Biochemist: The target is a bacterial 1,4-alpha-glucan branching enzyme, possibly just one domain of it: MSPRTHTTSNHEEIKKWAEERKAKPSKVKGTEQDGTSLLRLDFPGYTGENLETITWNEWFEIFDKNKLALLFQEETSEGKKSNFNKIIRKEH

The starting binder is a nanobody: EVQLVESGGGLVQPGRSLTLSCAASGFTLNFPLMGWYRQAPGKQRELVAAIIDELTYYADSVKGRFTISRDNAKNSIYLQMNSLRPEDTALYYCAALSGRGHRNYWGQGTQVTVSS

This is the structural model for those sequences.
């Protein structure tokens, strides 16, 4: 049975999903432009030098301004928590 | 091991277009942040454009003229460069900015020269 994916723009749902996995709201360094940046969720383990941790308030401000959604997976095919996610555009 | 191979550079007249290509291999299940950097003689290397998932970034100097894109089936990224100017003359590098192991990966670069 293939793992299910979900899409959401709900702030509390995203924050809950991320914090359950110990992920931190982050931006990609060097992409700051007109009050926005490329966003990431930064999971524990090997984190690249190109990420900067920001607050959830800042993260969601950019997220909403750019009309984004999070595509995410709850569990792997083995029933363990999944870190799979993509930050996508919500509309045309 | 991650491997990046650029192509598409050349000598062109101002106002013309070029498409740069970068073929990537060695990635497993993750789609890393990919980007194009450039370095002109005597200047620092600068980020020109970047792509991760559906999100893109462009430096102000190229916004509206350059477009980065990704073709996952070919495991490649592209830089469409329109309305080229002499100031765009540089060595262009494809880069993969991975979070794992604190390592960035670079191609060898492809030269773009814009002159009359």

Where does it sit, numbering each chain sequentially?

Structural biologist: Across target strands and adjoining loops. CDR2 meets target Leu38, Arg40, Leu68 and Lys86 through Arg89, plus the loop around Gln33. CDR1 touches target Val28, and CDR3 reaches target Tyr46 and Asn50. All structures and effects here are computed, not measured, and real binding may differ.

Biochemist: What does Leu33Ser do in the binder's CDR1?

Structural biologist: Leu33 rests against target Val28. The swap is predicted to diminish binding. No reliable pose emerges, but a small polar serine plausibly gives up a useful hydrophobic contact.

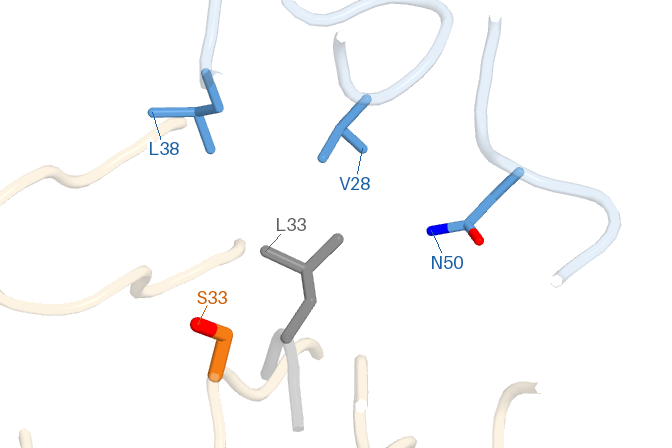
Leu33Ser, with the old side chain gray, the new one orange, and target Val28, Leu38 and Asn50 blue. Only one of the repeated predictions is pictured each time, with dashes for its possible hydrogen bonds; only those that persist from model to model count as bonds in the text.

Biochemist: And Asn104His, in CDR3?

Structural biologist: Asn104 only grazes target Glu49. This design is strongly disfavored by the calculation and cannot be placed with confidence. So faint an original contact does not explain the size of the loss.

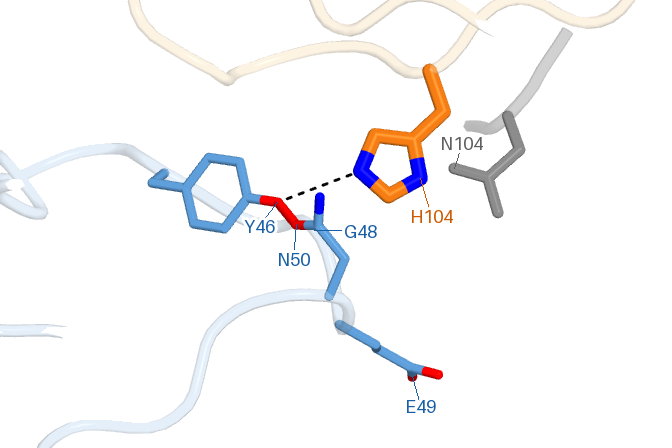
Asn104His near target Tyr46, Gly48, Glu49 and Asn50.

Biochemist: What about Leu55Asn, in CDR2?

Structural biologist: Leu55 lies against target Leu68 and Arg89. Predicted binding is much weaker, so the starting design remains the parent. The pose is uncertain, though asparagine may be too short and polar to replace leucine's packing.

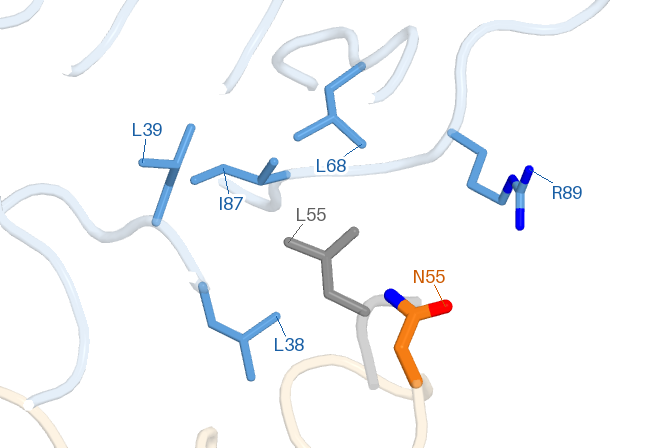
Leu55Asn among target Leu38, Leu39, Leu68, Ile87 and Arg89.

Biochemist: How does Gly99Leu fare?

Structural biologist: Gly99, in CDR3, brushes target Tyr46, Thr47 and Gly48. The modelled interface improves, and this design becomes the parent. Leu99 packs against target Arg40 and Leu51 and forms a backbone hydrogen bond with Gly48, probably filling space that glycine leaves empty. Elsewhere, binder Asp53 gains a salt bridge to target Arg40, the binder's Ser98 backbone bonds to target Asn50, and binder Arg100 bonds to the target's Pro44 backbone.

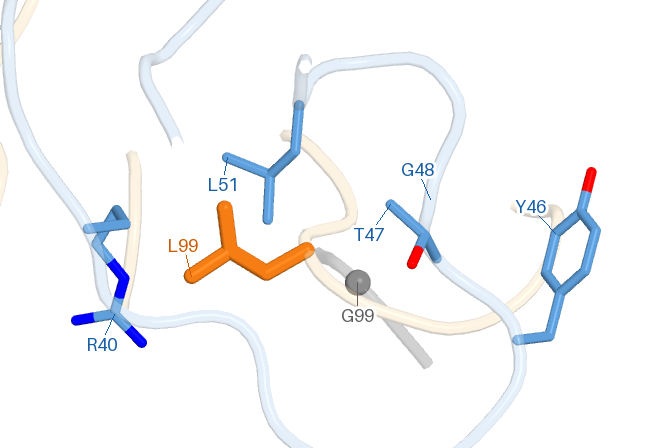
Gly99Leu with target Arg40, Tyr46, Gly48 and Leu51.

Biochemist: What happens with Leu55Gln?

Structural biologist: In this parent, Leu55 contacts target Leu68, Ile87 and Arg89. The swap is expected to enhance affinity greatly and is carried forward. Gln55 keeps target Leu68 and Ile87, trades Arg89 for Leu38 and Leu39, and hydrogen-bonds to the Leu39 backbone. Its methylenes seem to suit the hydrophobic surroundings while its amide reaches a polar backbone group among them.

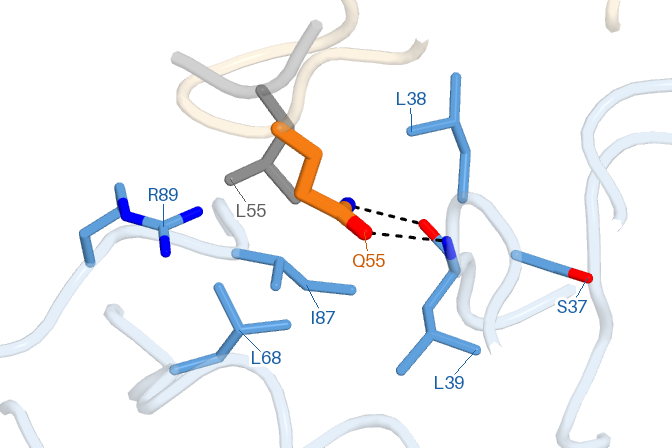
Leu55Gln among target Leu38, Leu39, Leu68, Ile87 and Arg89.

Biochemist: And Gln55Asn, the same amide on a shorter arm?

Structural biologist: Gln55 has that hydrophobic packing and the bond to target Leu39. With asparagine, the modelled interface deteriorates sharply. Asn55 bonds to the target's Ile87 backbone instead and loses the packing, which suggests that reach matters as well as the amide.

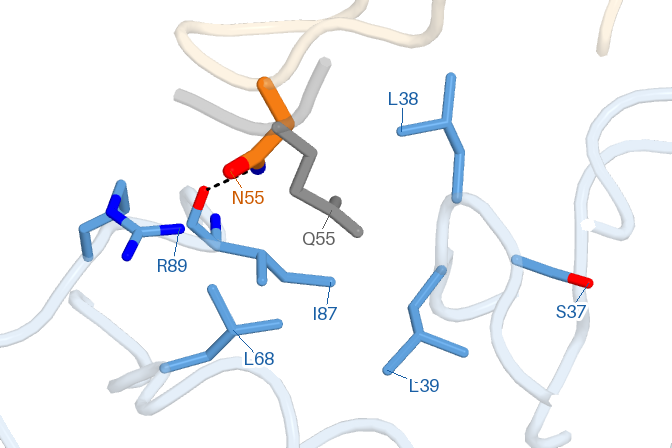
Gln55Asn beside target Leu38, Leu39, Leu68 and Ile87.

Biochemist: What of an aromatic ring there, Gln55Phe?

Structural biologist: It replaces the glutamine nestled among target Leu38, Leu39, Leu68 and Ile87. Predicted binding is far weaker. Phe55 touches target Leu68, Ile87, Ile88 and Arg89, but leaves Leu38 and Leu39. Hydrophobic bulk apparently cannot make up for the missing hydrogen bond.

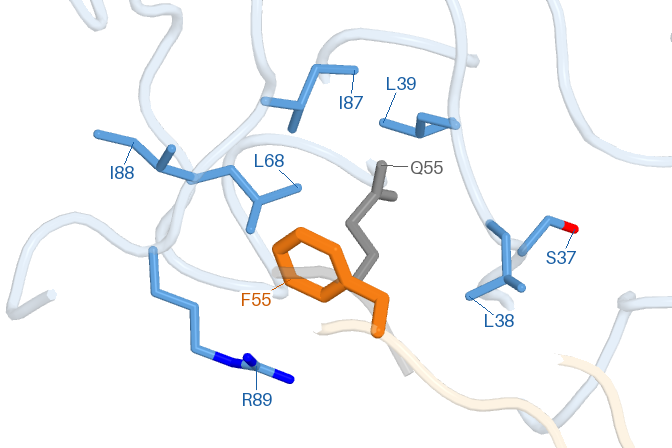
Gln55Phe with target Leu39, Leu68, Ile87, Ile88 and Arg89.

Biochemist: How about Glu54Thr + Gln55Trp?

Structural biologist: Glu54, also in CDR2, lies against target Ile88 and His92 and bonds to the Arg89 backbone, while Gln55 bonds to target Leu39. The pair is heavily disfavored by the calculation, with no dependable pose. Tryptophan may be too large, but the two effects cannot be separated.

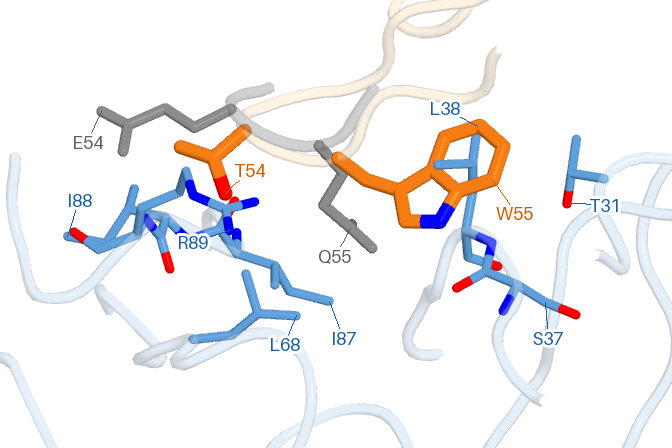
Glu54Thr + Gln55Trp laid onto the parent's pose, near target Leu38, Leu68, Ile88 and Arg89.

Biochemist: What does Asn104Leu do?

Structural biologist: Asn104 now hydrogen-bonds to target Asn50. The swap is expected to reduce affinity. Leu104 still touches that residue, but its side chain cannot hydrogen-bond, which may be the cost. Binder Ser98 also loses its bond to target Asn50, and binder Leu99 its packing against target Arg40. New contacts from binder His102 to target Gly45 and Tyr46 apparently do not compensate.

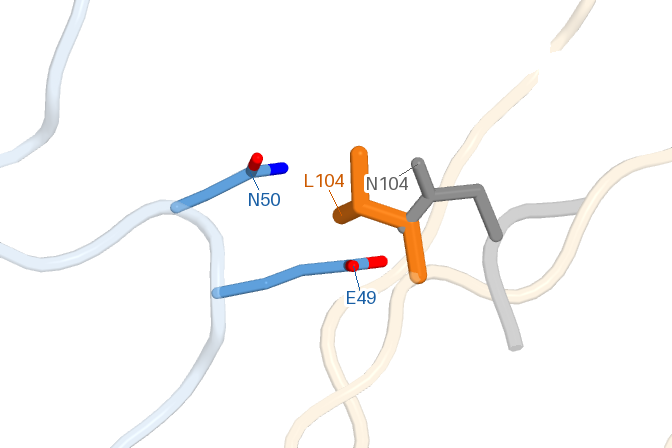
Asn104Leu beside target Glu49 and Asn50.

Biochemist: And Tyr58Phe, in CDR2?

Structural biologist: Tyr58 bonds to target Gln33 through its backbone. Predicted binding is essentially unchanged, and the parent stays. Phe58 makes the same bond, so the hydroxyl looks dispensable.

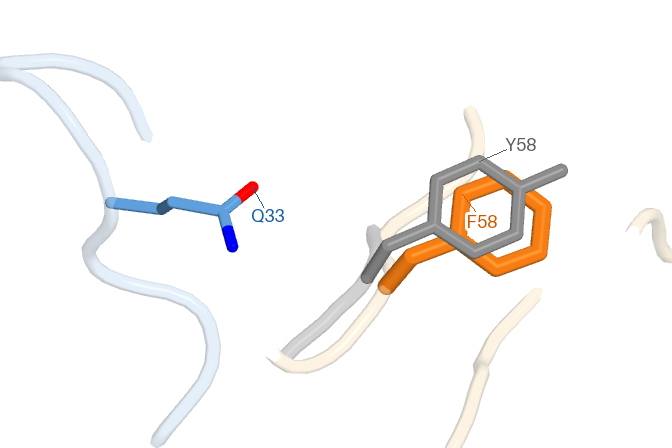
Tyr58Phe beside target Gln33.

Biochemist: What comes of Arg100Lys + Gly101Pro, in CDR3?

Structural biologist: Arg100 leans on target Tyr46, which Gly101 just skims. The modelled interface is about as good as before, and neither swap is kept. Lys100 only brushes target Tyr46 and Gly48, while Pro101 takes up packing against that tyrosine, so loss and gain may cancel.

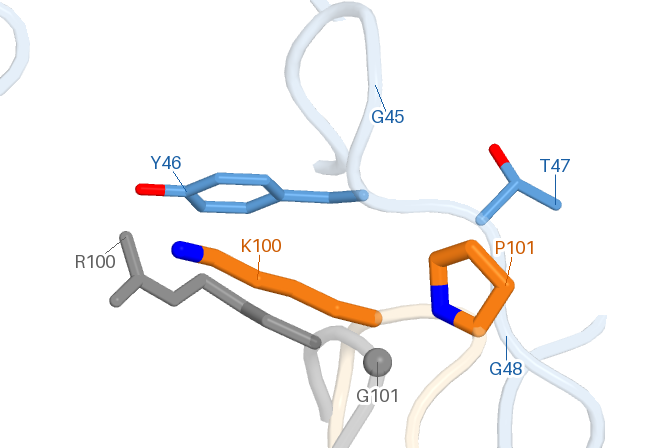
Arg100Lys + Gly101Pro along target Gly45, Tyr46, Thr47 and Gly48.

Biochemist: And Pro32Arg + Glu54Leu?

Structural biologist: Pro32, in CDR1, lightly touches target Arg40, and Glu54 engages target Ile88, Arg89 and His92. Together the swaps are predicted to diminish binding. Arg32 finds no lasting partner, Leu54 retains only target Ile88, and binder Gln55 loses target Leu68. The missing bond to the target's Arg89 backbone could matter, though either swap may be responsible.

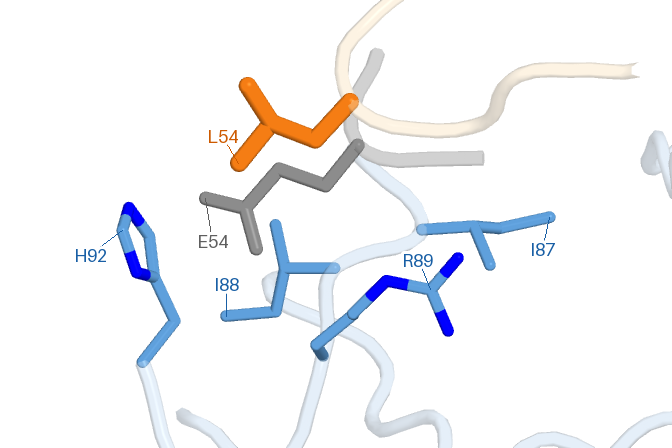
Glu54Leu with target Ile87, Ile88, Arg89 and His92.

Biochemist: How about Leu99Val + His102Asp, in CDR3?

Structural biologist: Leu99 sits against target Arg40 and Leu51, with a backbone bond to Gly48, and His102 grazes target Glu49. Predicted binding is stronger, making this design the parent. Val99 keeps the packing without the backbone bond, and Asp102 has no stable target contact. These contacts do not explain the gain, and neither swap can take sole credit.

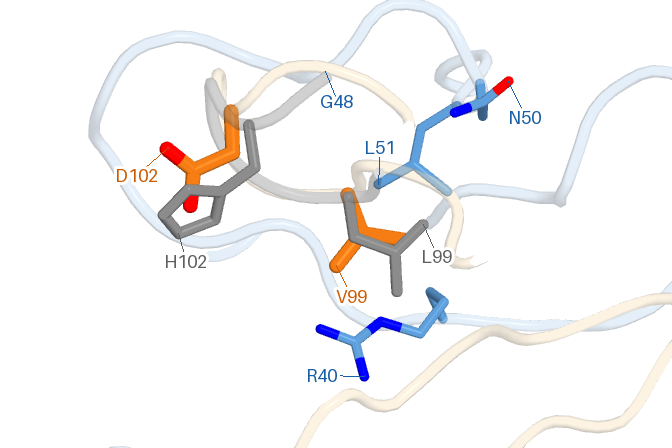
Leu99Val + His102Asp near target Arg40, Gly48, Asn50 and Leu51.

Biochemist: What does Asn104Tyr do to this parent?

Structural biologist: Here Asn104 hydrogen-bonds to target Glu49 and Asn50. The swap is expected to reduce affinity substantially. There is no trustworthy pose, but taken with histidine and leucine, it suggests that this spot suits a small polar side chain.

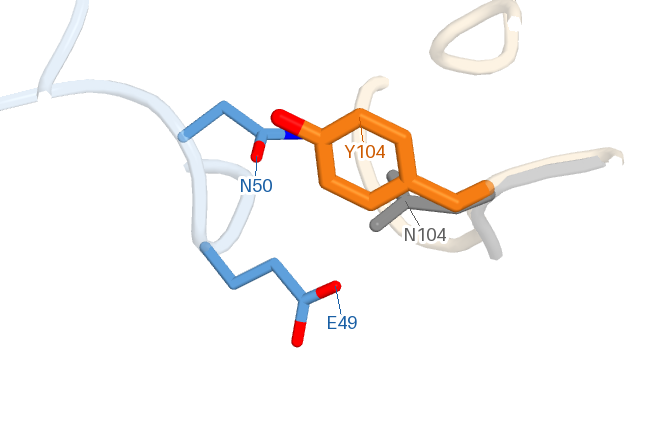
Asn104Tyr laid onto the parent's pose, beside target Glu49 and Asn50.

Biochemist: And Thr28Pro + Asn104Tyr?

Structural biologist: Thr28, in CDR1, has no consistent target contact, while Asn104 holds target Glu49 and Asn50. The modelled interface deteriorates markedly, and the pose shifts. Pro28 makes no steady contact either, and Tyr104 scarcely reaches target Asn50. Binder Ser98 loses target Asn50, and binder Val99 loses target Leu51. Tyrosine is the likelier cause, given its effect alone.

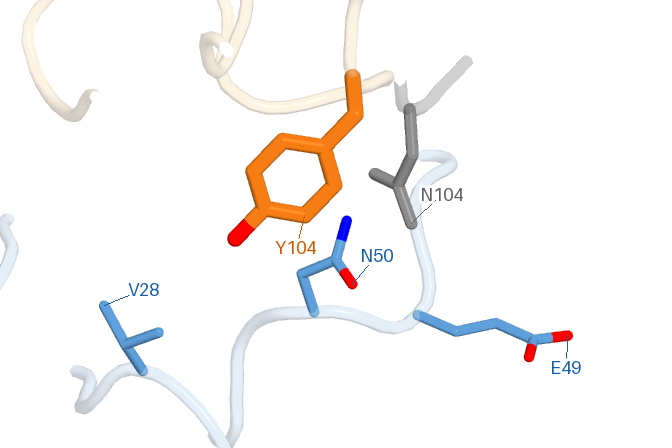
Asn104Tyr with target Val28, Glu49 and Asn50.

Biochemist: What about Ile52Tyr, in CDR2?

Structural biologist: Ile52 packs against target Leu38 and Arg40. The swap is predicted to diminish binding greatly. Tyr52 contacts target Leu39, Arg40 and Ile87 and hydrogen-bonds to Arg40, and binder Lys63 gains a salt bridge to target Asp34. Yet the contact with target Leu38 goes, as do CDR3 links to target Pro44, Asn50 and Leu51. The larger ring may gain local contacts at the expense of the overall fit.

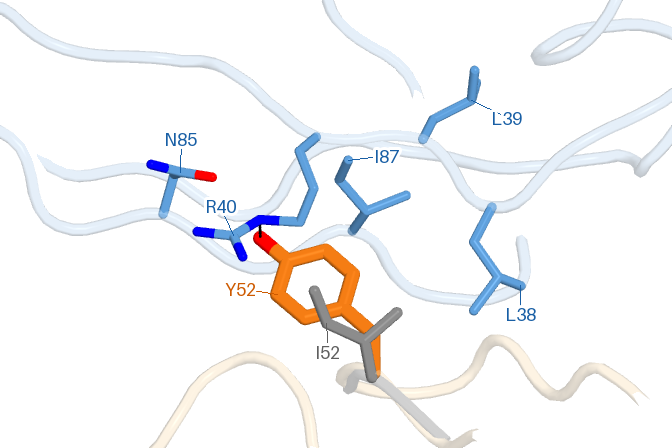
Ile52Tyr among target Leu38, Leu39, Arg40 and Ile87.

Biochemist: How does Asn30Ser + Asn104Tyr fare?

Structural biologist: Asn30, in CDR1, has no regular target partner, and Asn104 has its bonds to target Glu49 and Asn50. This design is strongly disfavored by the calculation, and its placement is unresolved. That resembles Asn104Tyr alone, so it says little about Ser30.

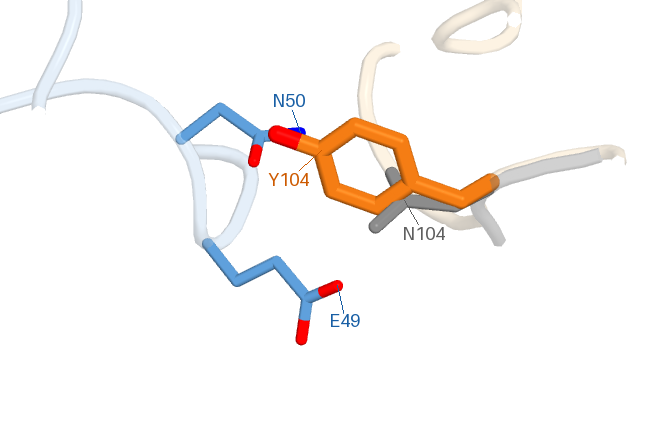
Asn104Tyr overlaid on the parent's pose, near target Glu49 and Asn50.

Biochemist: And Thr56Ile, in CDR2?

Structural biologist: Thr56 makes glancing contact with target Leu38. Predicted binding is weaker. Ile56 touches it just as lightly, but binder Ile52 loses that leucine, and binder Ser98 and Val99 lose target Asn50 and Leu51, respectively. The effect may be indirect, through how the loops sit.

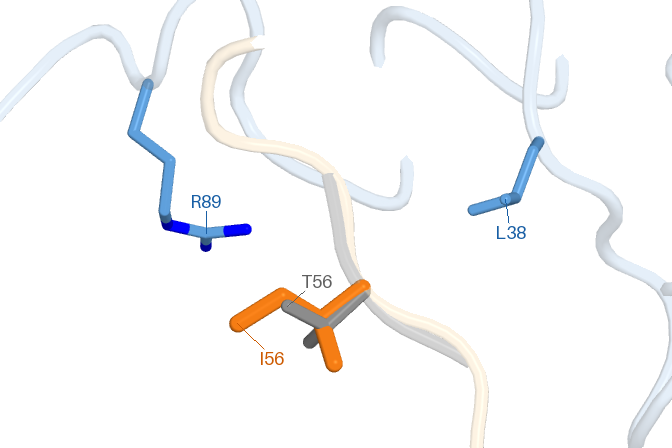
Thr56Ile near target Leu38 and Arg89.

Biochemist: What happens with Ala59Leu + Gly101Arg?

Structural biologist: Ala59, in CDR2, skims target Gln33, and Gly101 bonds backbone to backbone with target Tyr46. The pair is expected to reduce affinity. Leu59 remains marginal, and Arg101 loses the bond and merely brushes target Gly48, although binder Lys63 gains a salt bridge to target Asp34. The lost bond may contribute, but neither swap is isolated, and the earlier design with Pro101 suggests glycine is not always required.

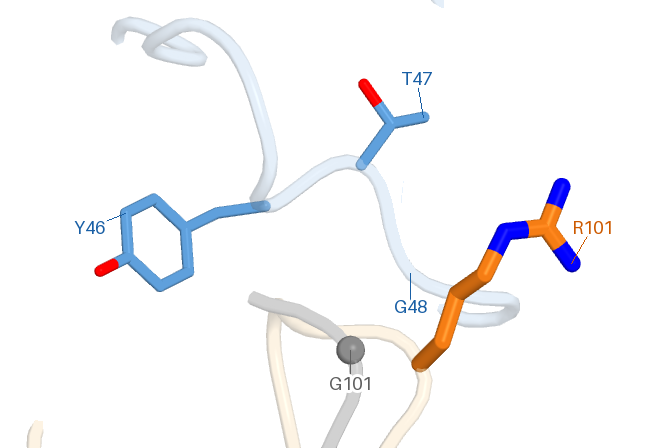
Gly101Arg beside target Tyr46, Thr47 and Gly48.

Biochemist: Which design comes out best overall?

Structural biologist: The one carrying Leu55Gln + Gly99Val + His102Asp, whose predicted binding is much stronger than the starting design's: EVQLVESGGGLVQPGRSLTLSCAASGFTLNFPLMGWYRQAPGKQRELVAAIIDEQTYYADSVKGRFTISRDNAKNSIYLQMNSLRPEDTALYYCAALSVRGDRNYWGQGTQVTVSS

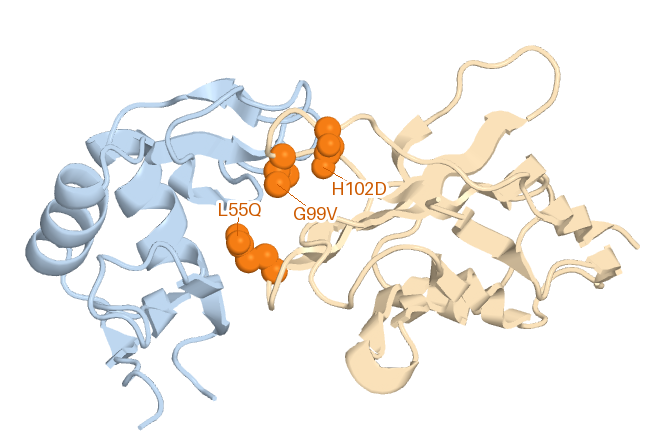
The whole final complex, with the target pale blue, the binder pale orange, and side chains that differ from the start as orange spheres.

Biochemist: So what does this target want from a binder?

Structural biologist: The predictions favor glutamine at binder position 55, long enough to pack among target Leu38, Leu68 and Ile87 while bonding to the Leu39 backbone. At binder position 99 they favor an aliphatic side chain against target Arg40 and Leu51: leucine, or better, valine together with binder Asp102. At binder position 104 they prefer the small, polar asparagine, bonded to target Glu49 and Asn50.

Around these, the modelled interface rests on binder Leu33 against target Val28, binder Ile52 against target Leu38 and Arg40, and binder Asp53 and Glu54 along the target strand from Lys86 to Arg89. Binder Tyr57, Tyr58 and Asp60 meet target Gln33, with phenylalanine tolerated at 58, while binder Arg100 and Gly101 follow the target loop from Phe43 to Tyr46.

On the binder, the calculation disfavors asparagine or phenylalanine at 55, tyrosine at 52, bulkier residues at 104, serine at 33 and isoleucine at 56. Added local contacts are not enough: the predictions favor side chains that fit while leaving both CDR2 and CDR3 seated.